Designing a nanobody against a BON domain

The target is a BON domain-containing protein from Paraburkholderia, and the sequence used here may be just one domain of it. Its binding site spans a helix, a neighboring strand and nearby loops. The binder is a nanobody, numbered sequentially along its chain rather than by an antibody scheme.

Target sequence: MTASSAKTIKAYNRKLRRDVLQALAKSHQLDSQQTISVRVSGGAVTLTGWVSSADQVDKAGAIAQSVPGVKSVNNKIGVSIPR

Starting nanobody: QVQLVESVGGLVQPGDSLRLSCAASGPTFDDYGFAWFRQVPGKEREFVSHIFVSGYTVYADSVEGRFTISRDSAKRTVYLQMNTLAPEDTAAYYCAAISRYNTNIYKPEAADSWGQGTLVTVSS

Co-folded model of the target and the binder:
Amino acid sequence: MTASSAKTIKAYNRKLRRDVLQALAKSHQLDSQQTISVRVSGGAVTLTGWVSSADQVDKAGAIAQSVPGVKSVNNKIGVSIPR
Amino acid sequence: QVQLVESVGGLVQPGDSLRLSCAASGPTFDDYGFAWFRQVPGKEREFVSHIFVSGYTVYADSVEGRFTISRDSAKRTVYLQMNTLAPEDTAAYYCAAISRYNTNIYKPEAADSWGQGTLVTVSS
């Protein structure tokens, strides 16, 4: 892997992370107060954070999987019951 | 391993409804999400709908609002209610079992098991 190839991969990962974050933020199916973090490496997306219910975990995963360029989603979001 | 058997499809007119069912056998029904895909000759299988273990559902844009996927754990059966059918919906329909740990539900490669397919023809 050349230095030019590494720079291109880093830029690709940053763009993909932004696209996933944007898709999650624009979705009306997610609670607007959800805390979801996105990490990207080589088309592999990892989701972490907390949501209010199990179906919200699946919603976030489905949204992330639908973003062009995402090859896989490791969904590590937990469920936290609101007070 | 989950084994899947689809109901008989049919020949219908535009605007008609049809309900497909997919009986799942095996001890692990509740460990799987389920999907419907469809295929027109000469094309790859395309995503139609998915129902997660949680009950959350997603649909392809082309069928959203017309098709409804559901699951019944007691009957170990997955359904696809297809309303307002159009000639563009003519295809072989396949049910698929997809592990709850799968990382991309929109692609045919996600399926652990497939039904044998059932033909739905909407006359033109």

The target's helix presents Ala54, Asp55, Asp58, Lys59, Ala62, Gln65 and Ser66. The strand runs from Ser72 to Asn75, and the loops supply Gln29, Val70 and Lys71. The nanobody's CDR2 loop sits at the early part of the helix, while CDR3 meets its far end and the strand.

All structures here are computed, and so is every verdict on whether binding rises, falls or holds steady. Each candidate is built from, and compared with, the baseline, meaning the best design so far. Mutations are always in the nanobody.

We begin with Y106G in CDR3. Tyr106 rests against the target's Gln65 and Ser66 and hydrogen-bonds to the backbone of Ala62. The mutation is predicted to weaken binding. The nanobody can no longer be placed reliably, probably because glycine offers nothing to cover the helix and also loosens the loop.

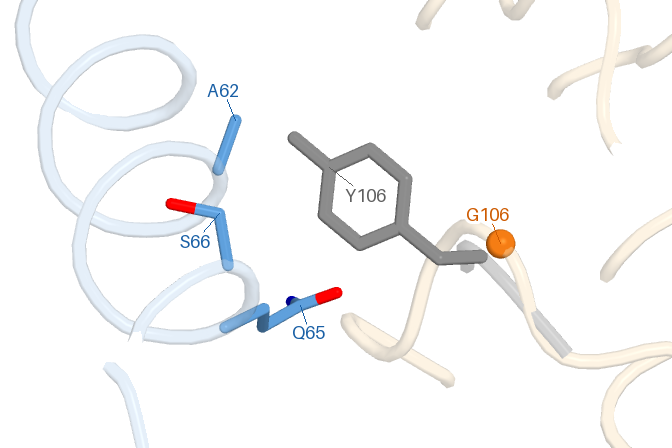
Y106G laid onto the baseline pose near Ala62, Gln65 and Ser66, with the old side chain gray, the new residue orange and the target blue. Here and below, any dashes link polar atoms that lie close in one sampled model; the text follows the consensus of the predictions, so the two can differ.

N104D alters a CDR3 asparagine that only grazes the target's Gln65, Val70 and Lys71. This candidate is inferior by the score, and its position on the target is uncertain. Aspartate is about the same size, so the likely trouble is its negative charge or its inability to donate a hydrogen bond.

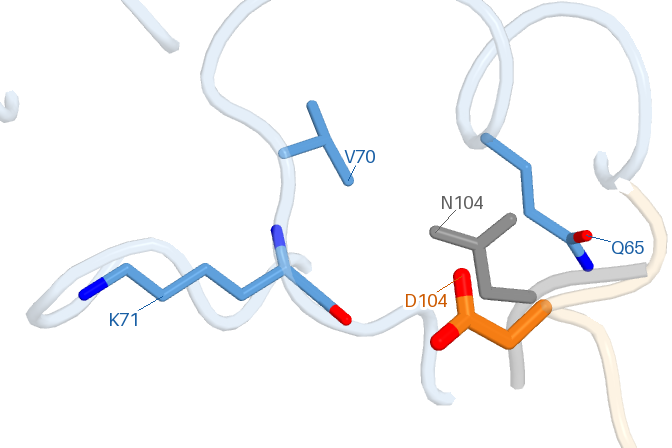
N104D laid onto the baseline pose, with target Gln65, Val70 and Lys71.

Next door, Ile105 hydrogen-bonds through its backbone to the target's Gln65. The mutation I105Y is expected to hurt. No dependable binding mode emerges. Any of these residues could supply that backbone bond, so the rigid ring may be fitting poorly against the helix.

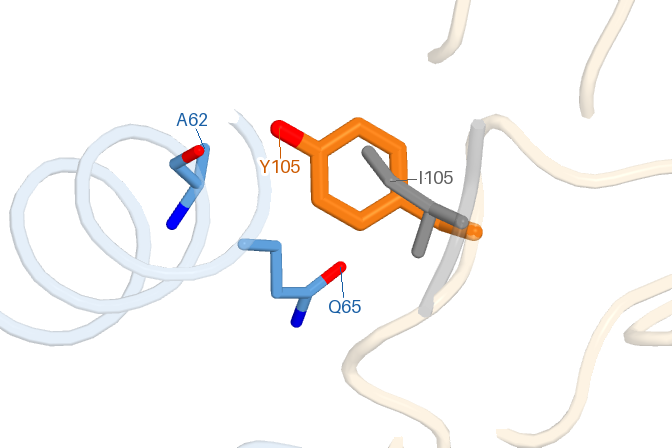
I105Y laid onto the baseline pose, beside target Ala62 and Gln65.

N102G+K107Y changes two CDR3 residues at once. Asn102 brushes the target's Gln65, and Lys107 has no consistent contact. The modelled interface improves greatly. Gly102 forms a backbone-to-backbone hydrogen bond with the target's Val73, while Tyr107 just skims Val70. The unchanged Asn104 now lies against Gln65 and hydrogen-bonds to the backbones of Gln65 and Val70, although Thr103 loses its packing against Val73.

Glycine can adopt backbone angles that most residues cannot, which may let the loop align with the strand. Neither mutation is tested alone, however, so the credit belongs to the pair, and both enter the baseline.

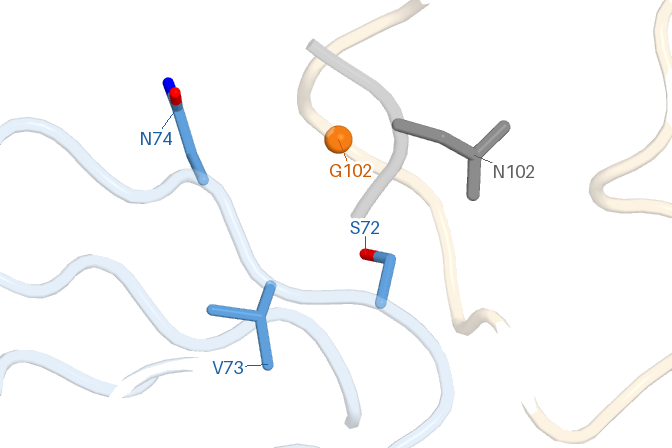
N102G near target Ser72, Val73 and Asn74, with the old binder laid onto the new pose.

In this baseline, Ile105 leans on the target's Gln65 as well as bonding to it through the backbone. I105V shortens the side chain by one carbon and leaves predicted binding about the same. Valine keeps both interactions, and the nanobody's Ser54 adds a backbone hydrogen bond to the target's Asp58. The missing carbon apparently contributes little. The baseline keeps isoleucine.

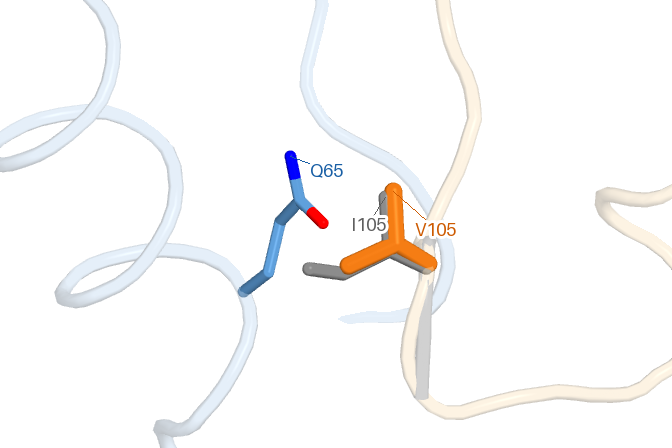
I105V against target Gln65.

I105M replaces the same isoleucine, with its contacts to Gln65, by a longer, unbranched side chain. The candidate is predicted to bind better. Met105 retains those contacts and also reaches the target's Ala62, plausibly because a flexible nonpolar chain can settle over the small alanine. Tyr106 gives up its hydrogen bond to Ala62, and Ser54 gains the backbone bond to Asp58. That bond also appears with valine, so it is unlikely to explain the gain. Met105 is carried forward.

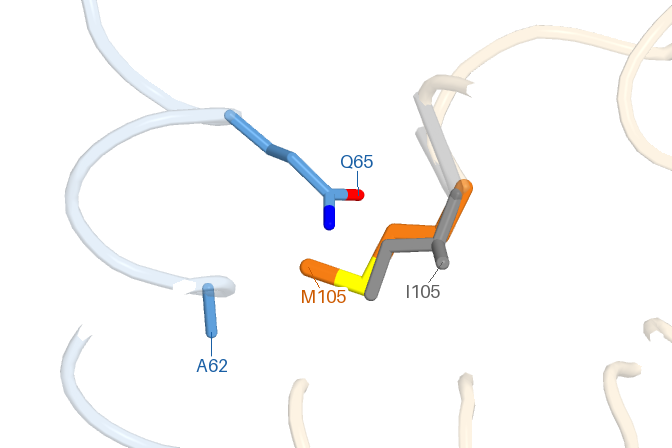
I105M with target Ala62 and Gln65.

In CDR2, Tyr56 hydrogen-bonds to the target's Gln29 and nestles against Gln29, Asp58 and Lys59. With Y56W, the modelled interface deteriorates sharply, and the complex has no well-defined arrangement. Tryptophan is aromatic too, but it is broader and lacks the hydroxyl, so aromatic character alone seems insufficient.

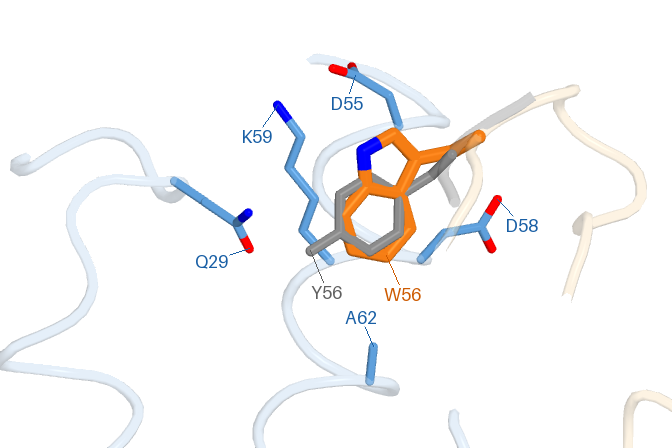
Y56W among target Gln29, Asp55, Asp58, Lys59 and Ala62.

Y56R puts a positive charge in place of that tyrosine, between the target's Gln29, Asp58 and Lys59. It is predicted to weaken binding greatly, and the docking becomes unreliable. Arginine could in principle pair with Asp58, but Lys59 is close by too, and a flexible chain probably cannot reproduce the fit of the ring.

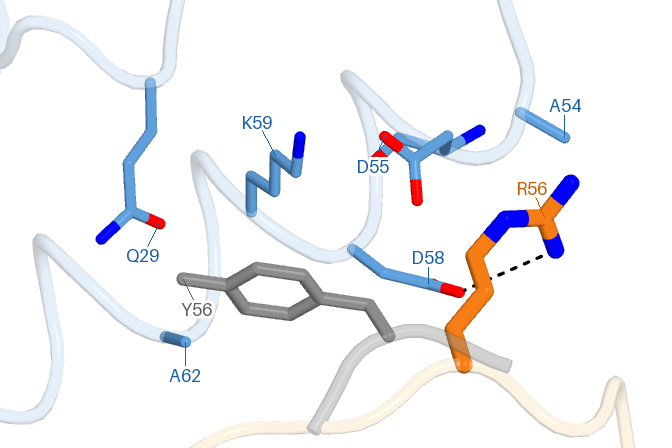
Y56R with target Gln29, Ala54, Asp55, Asp58, Lys59 and Ala62.

Y106P returns to the CDR3 tyrosine, which still covers the target's Gln65 and Ser66. The candidate is far inferior by the score and has no trustworthy placement. Proline restricts the backbone where glycine frees it, yet both lose ground, which points to the missing tyrosine side chain as the shared cause.

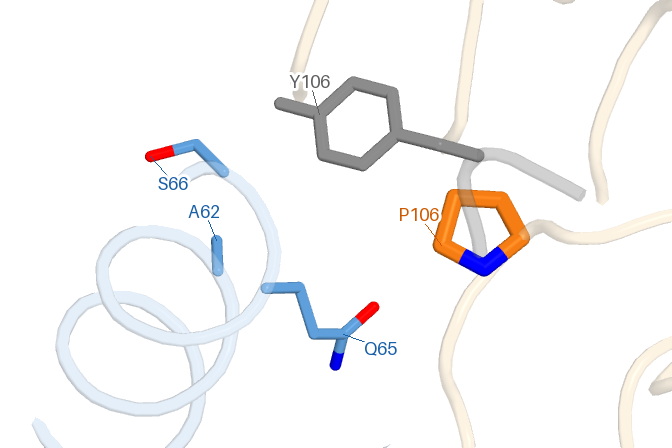
Y106P laid onto the baseline pose, near target Ala62, Gln65 and Ser66.

S54K+N104Y involves both loops. The nanobody's Ser54 touches the target's Ala54 and Asp55 and bonds to Asp58 through side chain and backbone. Asn104 contacts Gln65 and bonds to the backbones of Gln65 and Val70. The pair is expected to hurt badly, and no clear bound structure results. Each mutation puts a large residue where a small one makes close hydrogen bonds, so either could be responsible.

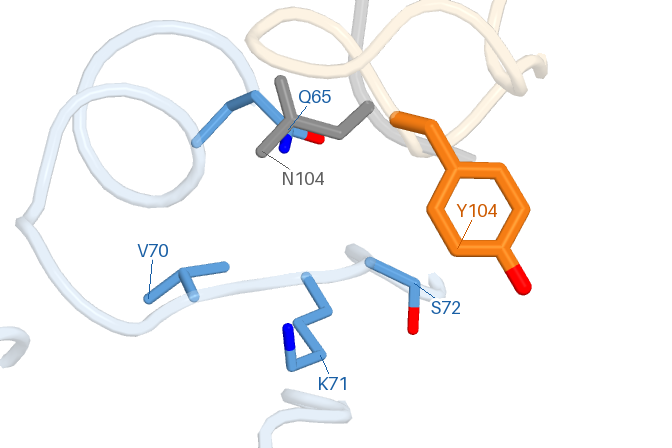
The N104Y mutation with target Gln65, Val70, Lys71 and Ser72.

Y56N+Y106K replaces the tyrosine that meets the target's Gln29, Asp58 and Lys59, along with the one on Gln65 and Ser66. This candidate is predicted to bind much worse. Its orientation is unresolved. Losing a ring at each end of the helix probably strips away much of the contact surface, though the two effects cannot be separated.

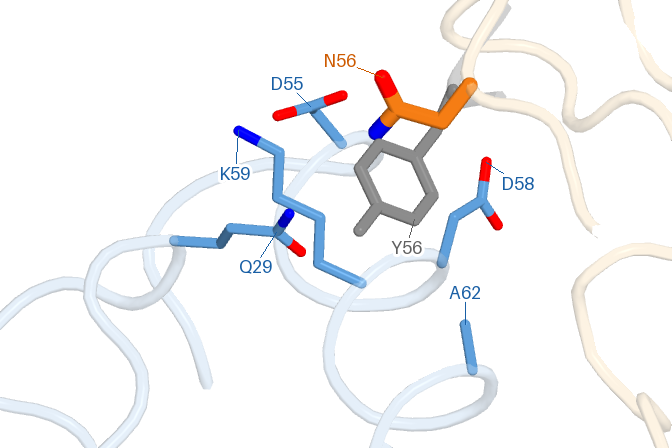
The Y56N mutation with target Gln29, Asp55, Asp58, Lys59 and Ala62.

Y106N exchanges the ring on the target's Gln65 and Ser66 for a short amide. The modelled interface deteriorates greatly, leaving the nanobody without a settled position. Asparagine can hydrogen-bond, but it covers little surface. Together with glycine and proline, this suggests that the position needs tyrosine's breadth, even beside polar target residues.

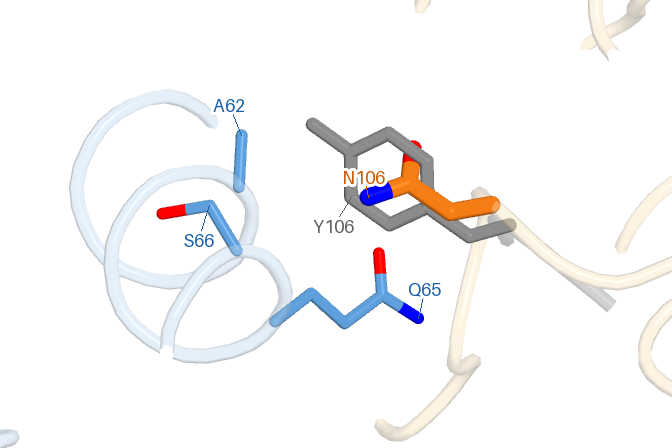
Y106N beside target Ala62, Gln65 and Ser66.

Phe52, in CDR2, lies across the target's Asp58 and Ala62. F52L is predicted to weaken binding severely. The binding mode is again uncertain. Leucine remains hydrophobic, so the likely loss is one of shape: a flat ring can span a turn of helix that a shorter, branched chain may leave exposed.

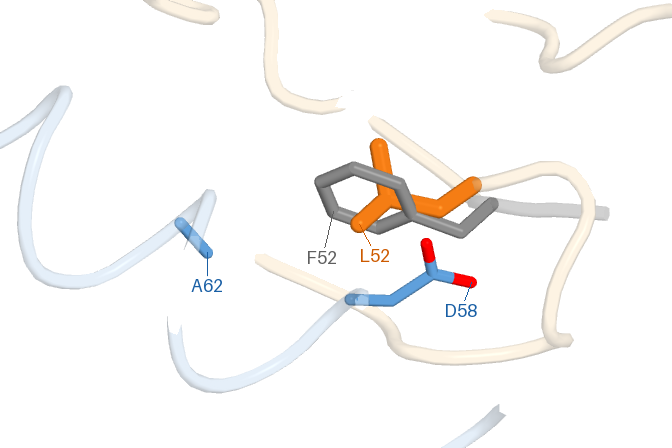
F52L laid onto the baseline pose, with target Asp58 and Ala62.

N104H replaces the asparagine that touches the target's Gln65 and bonds to the backbones of Gln65 and Val70. The candidate is predicted to bind far worse, with no convincing placement. Histidine can donate hydrogen bonds, but from a larger ring and at different angles. Since aspartate also fares poorly, the position seems to need both asparagine's size and its neutral donor group.

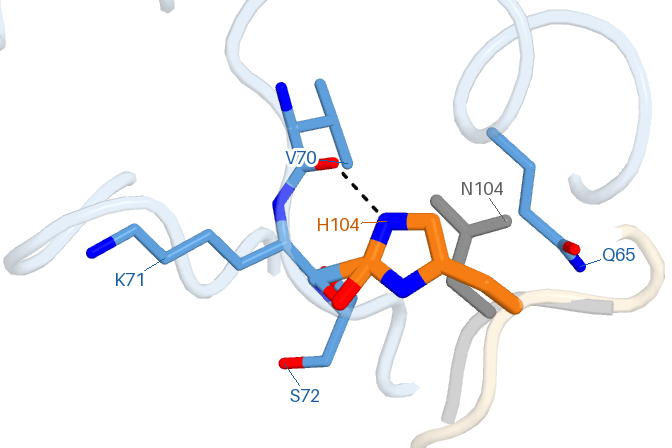
N104H with target Gln65, Val70, Lys71 and Ser72.

S54L acts on the nanobody serine that sits by the target's Ala54 and Asp55 and bonds to Asp58. It is expected to hurt a great deal, and the complex is poorly determined. Leucine removes the hydroxyl and brings nonpolar bulk up to an acidic patch. Crowding may matter as well, which would be consistent with the earlier candidate containing lysine here.

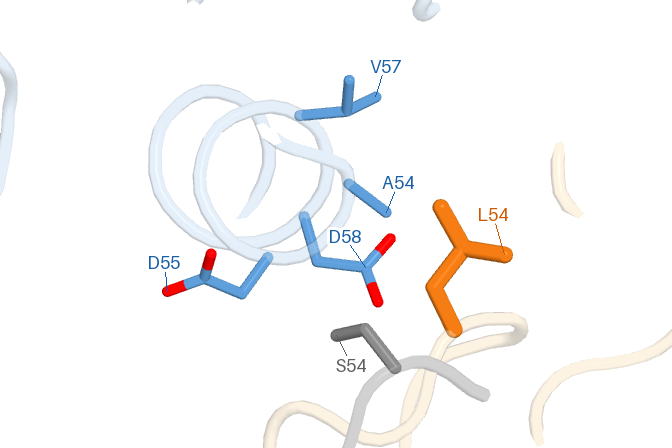
S54L near target Ala54, Asp55, Val57 and Asp58.

Tyr101, in CDR3, makes only glancing contact with the target's Asn74 and Asn75. Y101N is predicted to strengthen binding. Asn101 fits against both residues, hydrogen-bonding to Asn74 and to the backbone of Asn75. A compact amide probably suits this polar stretch better than a ring that hardly engages it. The mutation joins the baseline.

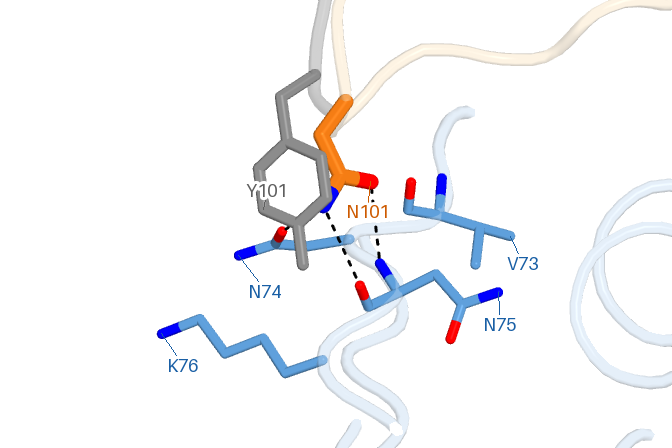
Y101N along target Val73, Asn74, Asn75 and Lys76.

M105H replaces the methionine that covers the target's Ala62 and Gln65 and bonds to Gln65 through its backbone. By the score it is far inferior, and it cannot be positioned with any certainty. With tyrosine also disfavored, valine tolerated and methionine preferred, this spot appears to suit nonpolar chains over rings bearing polar groups.

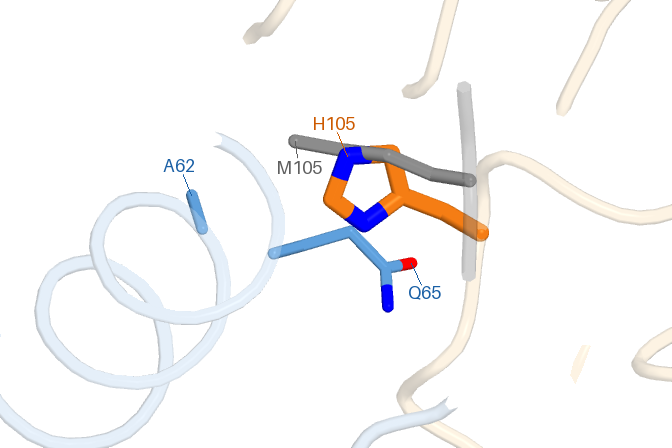
M105H beside target Ala62 and Gln65.

N101L+G102T alters the segment along the strand, where Asn101 bonds to the target's Asn74 and Asn75, and Gly102 pairs with the backbone of Val73. The modelled interface deteriorates sharply. Leu101 makes no lasting contact, Thr102 only grazes Val73, and even the unchanged Thr103 loses its backbone bond to Val73. Leucine cannot replace the amide's hydrogen bonds, and branched threonine may push the loop out of alignment, but their separate shares are unknown.

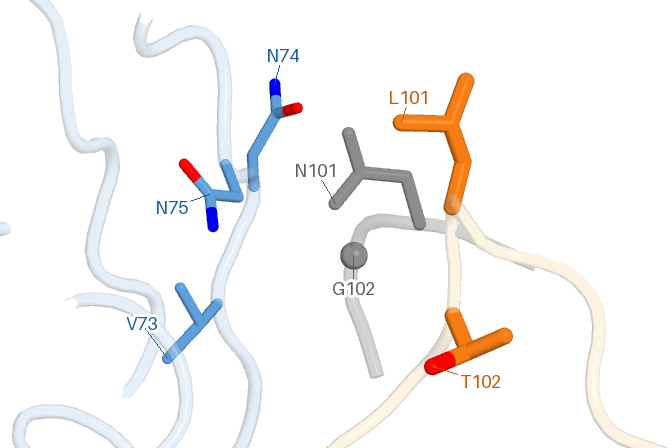
N101L+G102T with target Val73, Asn74 and Asn75.

The best design overall is Y101N+N102G+I105M+K107Y, with every mutation in CDR3. It is predicted to bind far better than the starting nanobody, and its interface is modelled with confidence.

Final nanobody: QVQLVESVGGLVQPGDSLRLSCAASGPTFDDYGFAWFRQVPGKEREFVSHIFVSGYTVYADSVEGRFTISRDSAKRTVYLQMNTLAPEDTAAYYCAAISRNGTNMYYPEAADSWGQGTLVTVSS

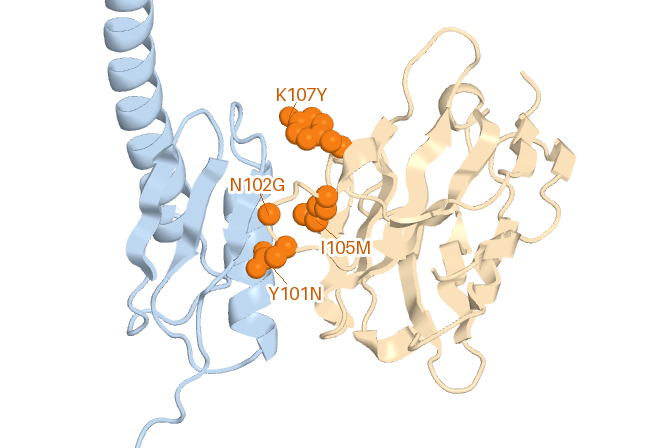
The final complex, with the target pale blue, the nanobody pale orange and the side chains that differ from the start as orange spheres.

Along the target's helix, the predictions favor three aromatic residues on the nanobody: Phe52 over Asp58 and Ala62, Tyr56 between Gln29, Asp58 and Lys59, and Tyr106 over Gln65 and Ser66. They also favor a small hydroxyl at position 54 to bond with the target's Asp58, and a flexible nonpolar methionine at 105 to cover Ala62 and Gln65.

Along the target's strand and adjoining loop, they favor compact residues that make well-placed hydrogen bonds, many of them to backbone. The nanobody's Asn101 engages Asn74 and Asn75, Gly102 and Thr103 pair with Val73, and Asn104 bridges Gln65 and Val70. Tyr107 comes with Gly102, but its own value is unestablished.

The predictions argue against replacing the three aromatic residues, even with similar ones such as leucine at 52 or tryptophan at 56. They also disfavor bulk at 54, a negative charge or a ring at 104, a polar ring at 105, and changes at 101 and 102 that pull CDR3 away from the target's strand.